# Antibody recognition of a bacterial cyclic nucleotide-binding domain

The site on this cyclic nucleotide-binding domain-containing protein poses a mixed chemical problem. Aromatic side chains on its helices lie beside acidic and basic groups, so an antibody must cover nonpolar surface while providing partners for nearby charges.

Target sequence: MRRPDPDFTKYADFFDKKNIKEYKAGEYVFQKGDKGDCMFVVLDGQVEVVAEDRVLSVIEKGYIFGEMALIDSSPRSADVRALSDCTLASIDEYAFRFLVKRMPNFTLDILSVMANRLRSVNASLHLHH

Starting antibody Fv: VH: QVQLQQPGAELVKPGASVKLSCKASGYDFEDSPIHWVKQRPGRGLEWIGRIFAFLGFEAYNEKFKSKATLQVDKPSSTAYMQLSSLTSEDSAVYYCARFEPESDTLRFYWGQGTTLTVSS VL: QAVVTQESALTTSPGETVTLTCRSSTGAVTGGNYANWVQEKPDHLFTGLIGGTSNRFPGVPARFSGSLIGDKAALTITGGQTEDEAIYFCALLYRALRVFGGGTKLTVL

Numbering runs sequentially along each chain. Antibody residues are marked heavy or light, and all others belong to the target. Structures and binding outcomes alike are computed, not measured.

In the starting design, which is the first lead, heavy His35, heavy Arg50 and light Arg98 converge on Asp13. Heavy Phe52, Phe54, Leu55 and Phe57 cover a patch formed by Phe14, Tyr94, Ala95 and Phe98.

## Heavy p.Pro33Asp

For this variant, binding probably deteriorates sharply. Heavy Pro33, in CDR-H1, rests against Asp13 and Phe14. The model cannot place the variant reliably, but a carboxylate here would plausibly repel Asp13 and be poorly solvated beside Phe14.

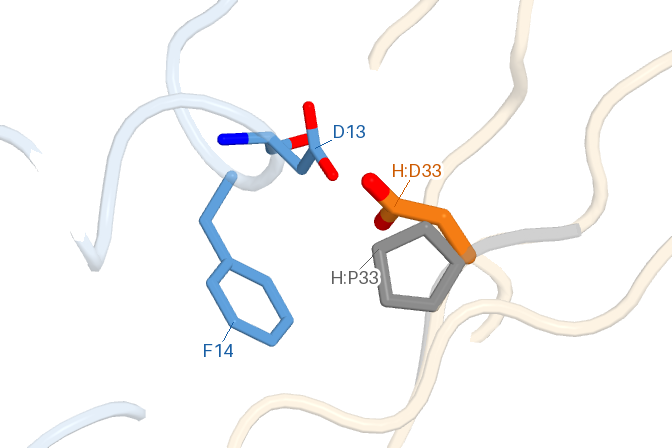
Heavy p.Pro33Asp with Asp13 and Phe14, showing the old side chain in gray, the new in orange and target residues in blue. In every panel, a dashed line is a polar contact in that particular model; the text goes by what most predictions agree on, which may be fewer bonds.

## Heavy p.Asp28Leu and p.Phe52Met, light p.Ala96Ser and p.Arg98Leu

Per the model, these changes greatly impair recognition. They remove the charges pairing heavy Asp28 with Arg102 and light Arg98 with Asp13, along with the heavy Phe52 ring against Phe14 and Phe98. Light Ala96 only grazes the target. No dependable complex emerges, and no single change can be blamed.

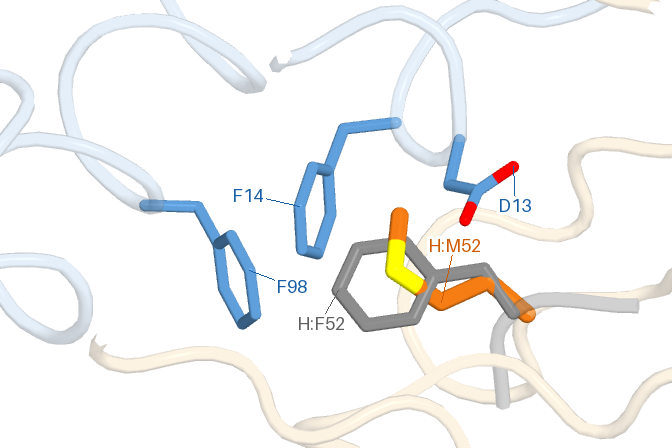
Heavy p.Phe52Met with Asp13, Phe14 and Phe98.

## Heavy p.Asp28Asn and p.Phe54Tyr, light p.Arg95Tyr and p.Arg98Tyr

The predicted effect on binding is strongly unfavorable. Neutral residues replace the salt-bridge partners of Arg102 and Asp13, as well as light Arg95, which pairs with Glu22 and Asp44. Heavy position 54 gains a hydroxyl near Tyr94 and Phe98. Lost charge pairing may contribute, although the variant's pose is too uncertain to tell.

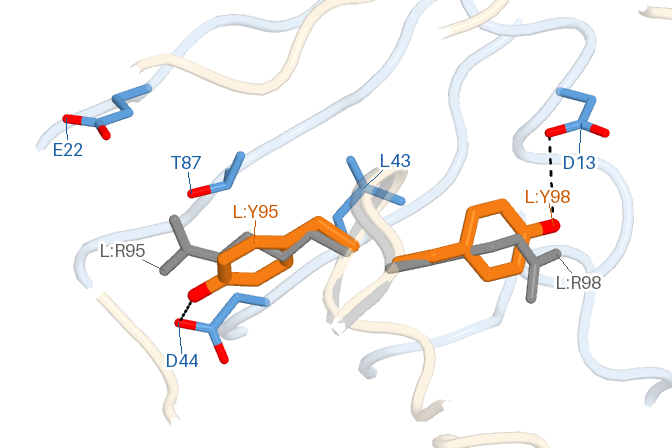
Light p.Arg95Tyr and p.Arg98Tyr with Asp13, Glu22, Leu43, Asp44 and Thr87.

## Light p.Tyr34Glu

Predicted affinity is far lower than that of the current lead. Light Tyr34, in CDR-L1, lies against Asp7, Thr9 and Lys10. Glutamate yields no reliable pose, perhaps because it gives up the ring's broad surface and brings negative charge toward Asp7.

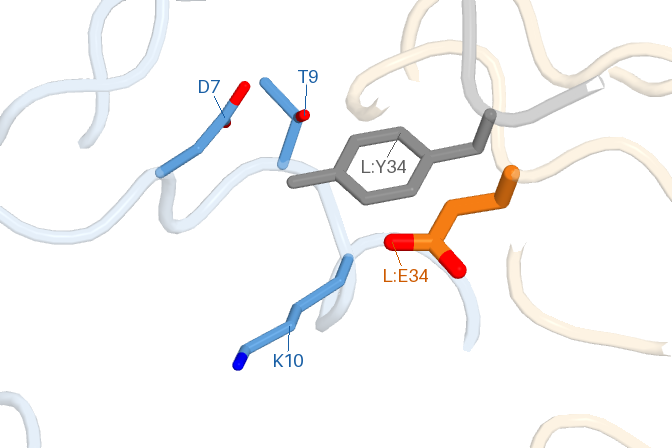
Light p.Tyr34Glu with Asp7, Thr9 and Lys10.

## Heavy p.Pro101Met

With this change, binding probably stays about the same. Proline at this CDR-H3 position touches Phe14 and Met103, whereas methionine reaches Lys10, Tyr11 and Phe14. The exchange of contacts appears even, and proline is retained.

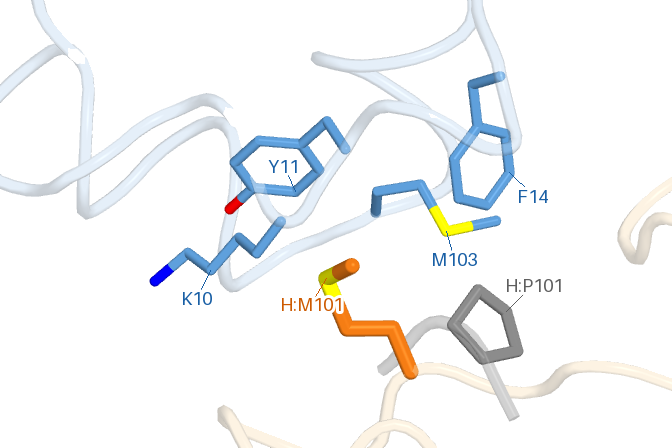
Heavy p.Pro101Met with Lys10, Tyr11, Phe14 and Met103.

## Light p.Arg98Lys

The model suggests that this change severely weakens recognition. Light Arg98, in CDR-L3, forms a salt bridge with Asp13. Lysine keeps the charge, yet its complex cannot be modelled with confidence. Arginine's reach or flat guanidinium group may therefore matter in this lead.

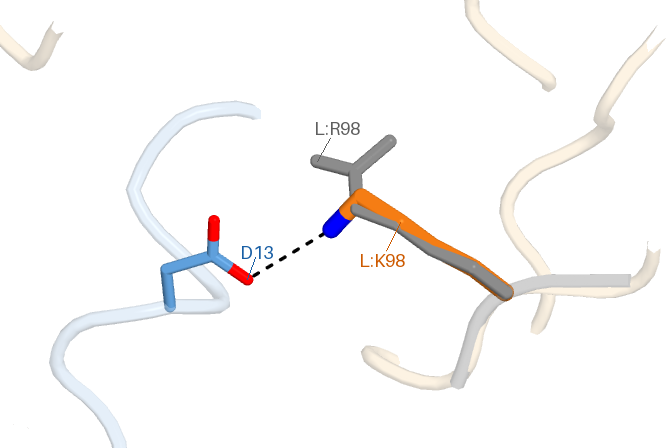
Light p.Arg98Lys with Asp13.

## Heavy p.Pro33His, p.Arg50Tyr, p.Phe52Leu and p.Asp104Ser

The computed effect on binding is highly unfavorable, and the pose is unresolved. Heavy Arg50 normally pairs with Asp13 and hydrogen-bonds to the backbone of Ala12, Asp13 and Phe15, a network tyrosine is unlikely to reproduce. Histidine may also crowd Asp13, while leucine offers Phe14 less surface. Heavy Asp104 has no persistent contact to lose. These contributions cannot be separated.

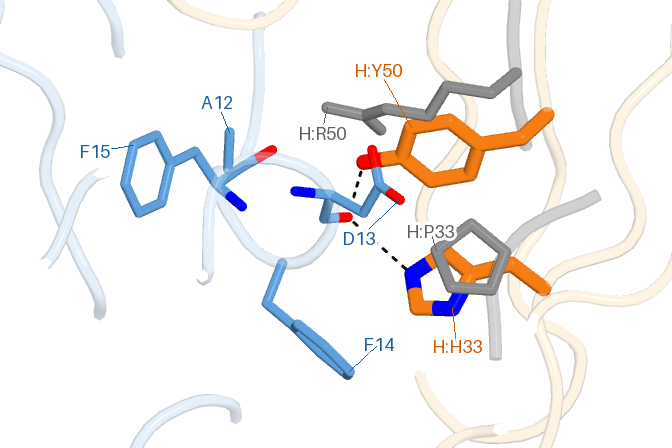
Heavy p.Arg50Tyr and p.Pro33His with Ala12, Asp13, Phe14 and Phe15.

## Heavy p.Pro33Glu

Expected affinity falls far below that of the current lead. As with aspartate, no trustworthy pose results. Lengthening the side chain apparently does not relieve the cost of an acid beside Asp13 and Phe14.

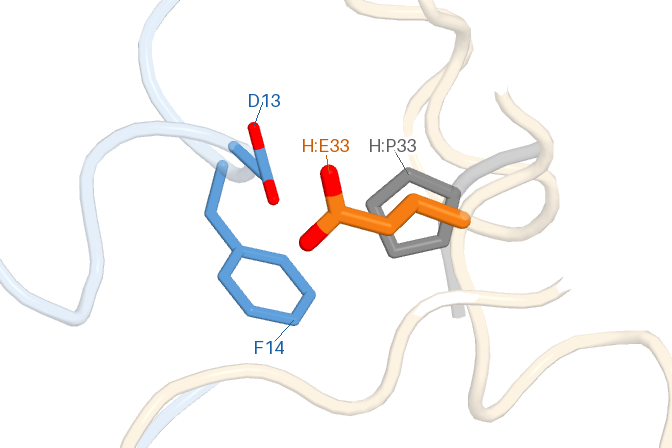
Heavy p.Pro33Glu, laid onto the earlier design's pose, with Asp13 and Phe14.

## Heavy p.Pro33Ala

For this variant, binding probably improves greatly, and it becomes the current lead. Alanine still touches Asp13 but no longer Phe14. Elsewhere, heavy Glu102 settles against Asn105 and light Arg95 leaves Leu43. These shifts hardly explain so large a gain. Taken with the other substitutions here, the result suggests that a small, uncharged residue leaves room for the polar network around Asp13.

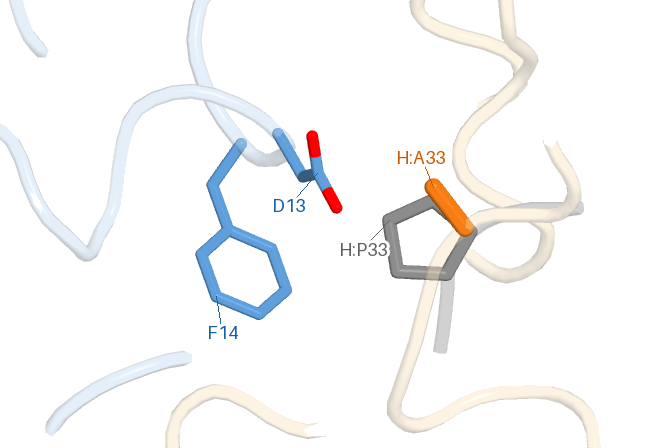
Heavy p.Pro33Ala with Asp13 and Phe14.

## Heavy p.Phe52Leu and p.Leu55Phe, light p.Tyr34Trp and p.Arg95Lys

Per the model, this combination enhances recognition, and it is carried forward whole. In CDR-H2, heavy Leu52 keeps Phe14 but releases Phe98, which heavy Phe55 now covers along with Tyr94 and Ala95. Light Trp34 occupies tyrosine's surface, hydrogen-bonding to Thr9 instead of Asp7. Light Lys95 gives up the salt bridges to Glu22 and Asp44, lies along Leu43, Asp44 and Thr87, and hydrogen-bonds to Thr87.

The salt bridge from light Arg98 to Asp13 also disappears, so that pairing seems dispensable in this setting. Better packing may compensate, but the credit belongs to the group.

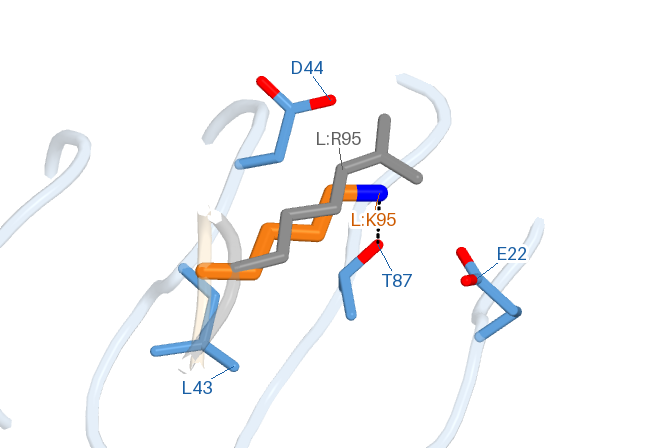
Light p.Arg95Lys with Glu22, Leu43, Asp44 and Thr87.

## Heavy p.Glu58Thr

The predicted effect on binding is negligible, and glutamate stays. Threonine loses this CDR-H2 position's salt bridge to Lys17 and hydrogen bond to Asp16, but keeps the backbone-to-backbone bond with Lys17. New contacts elsewhere, including a salt bridge from heavy Asp104 to Lys10, may offset the loss.

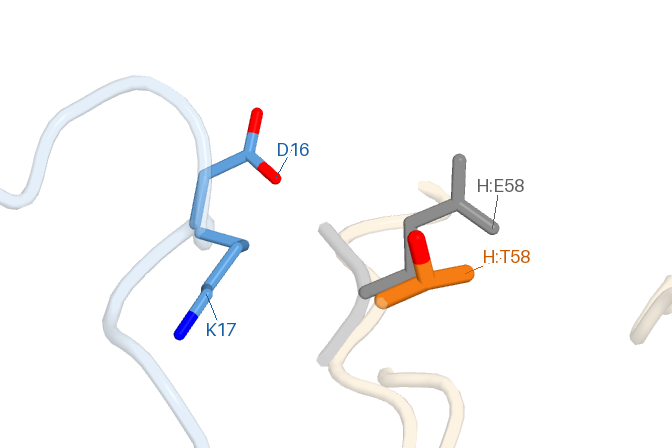
Heavy p.Glu58Thr with Asp16 and Lys17.

## Heavy p.Phe99Ser

Modelled affinity is similar to that of the current lead, which stands. In that lead, this CDR-H3 ring only brushes Lys10 and Asp13. Serine hydrogen-bonds to Asp13, but an acid already supplied with partners may gain little from another.

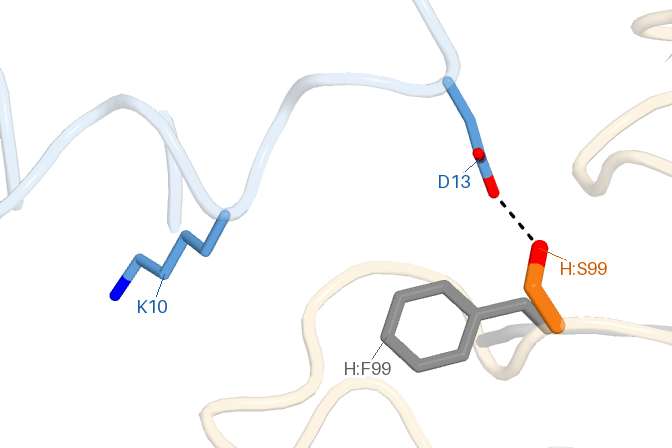
Heavy p.Phe99Ser with Lys10 and Asp13.

## Heavy p.Phe57Val

With this change, binding probably deteriorates markedly. Phenylalanine spans Phe14, Asp16 and Ala95, whereas valine reaches only Asp16. Neighboring heavy Glu58 loses its hydrogen bonds to Asp16 and Lys17, and heavy Lys65 approaches the like-charged Lys17. New contacts with Arg102 do not make up the difference. The ring appears both to cover nonpolar surface and to position CDR-H2.

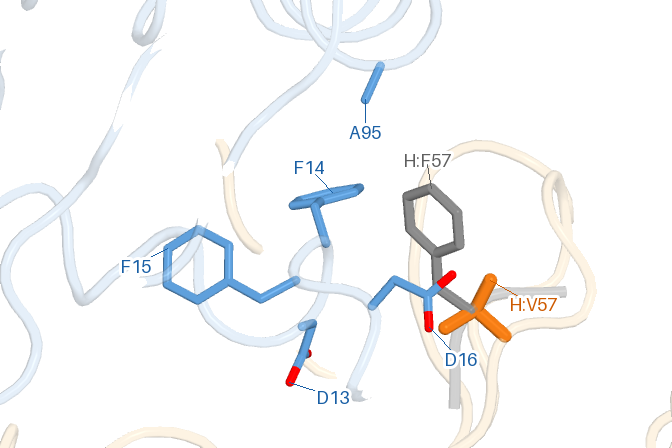
Heavy p.Phe57Val with Asp13, Phe14, Phe15, Asp16 and Ala95.

## Heavy p.Pro101Leu

The model indicates that this change enhances recognition, and it is adopted. In the current lead, proline makes only glancing contact with Lys10 and Phe14. Leucine packs against Tyr11 and Phe14, although heavy Glu102 loses its hold on Asn105. Methionine reaches the same rings without benefit, so leucine's branched shape may fit better, though the two are tested in different leads.

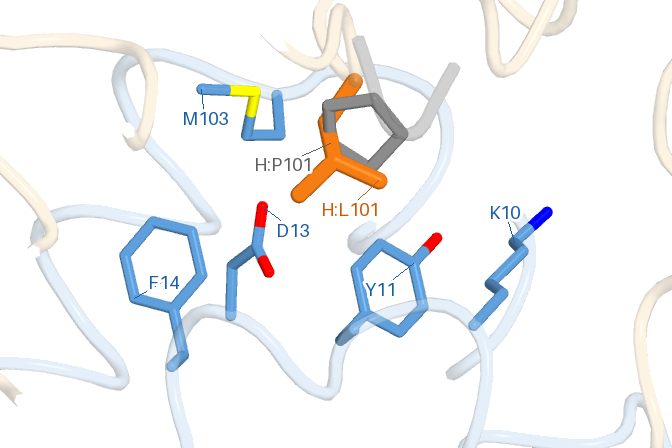
Heavy p.Pro101Leu with Lys10, Tyr11, Asp13, Phe14 and Met103.

## What the site asks of a binder

The best design carries heavy p.Pro33Ala, p.Phe52Leu, p.Leu55Phe and p.Pro101Leu with light p.Tyr34Trp and p.Arg95Lys. Its interface is confidently modelled, and its predicted binding far exceeds that of the start.

Final sequence: VH: QVQLQQPGAELVKPGASVKLSCKASGYDFEDSAIHWVKQRPGRGLEWIGRILAFFGFEAYNEKFKSKATLQVDKPSSTAYMQLSSLTSEDSAVYYCARFELESDTLRFYWGQGTTLTVSS VL: QAVVTQESALTTSPGETVTLTCRSSTGAVTGGNWANWVQEKPDHLFTGLIGGTSNRFPGVPARFSGSLIGDKAALTITGGQTEDEAIYFCALLYKALRVFGGGTKLTVL

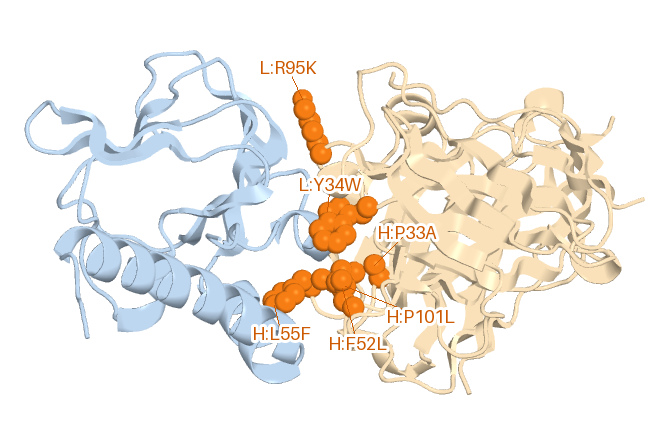
The final complex, with the target in pale blue, the binder in pale orange and side chains that differ from the start as orange spheres.

The predictions favor small, neutral alanine at heavy 33, with heavy His35 and Arg50 supplying polar partners to Asp13. Around Phe14, they favor an aromatic ring at heavy 57 and leucine at heavy 101. Heavy Leu52 and Phe55 with light Trp34 and Lys95 are supported as a set. Heavy Asp28 and Asp31 remain paired with Arg102, though neither is tested alone, while heavy 58 and 99 tolerate small polar residues.

The predictions argue against acids at heavy 33 or light 34, against shrinking heavy 57 to valine, and against assuming that lysine can replace light Arg98.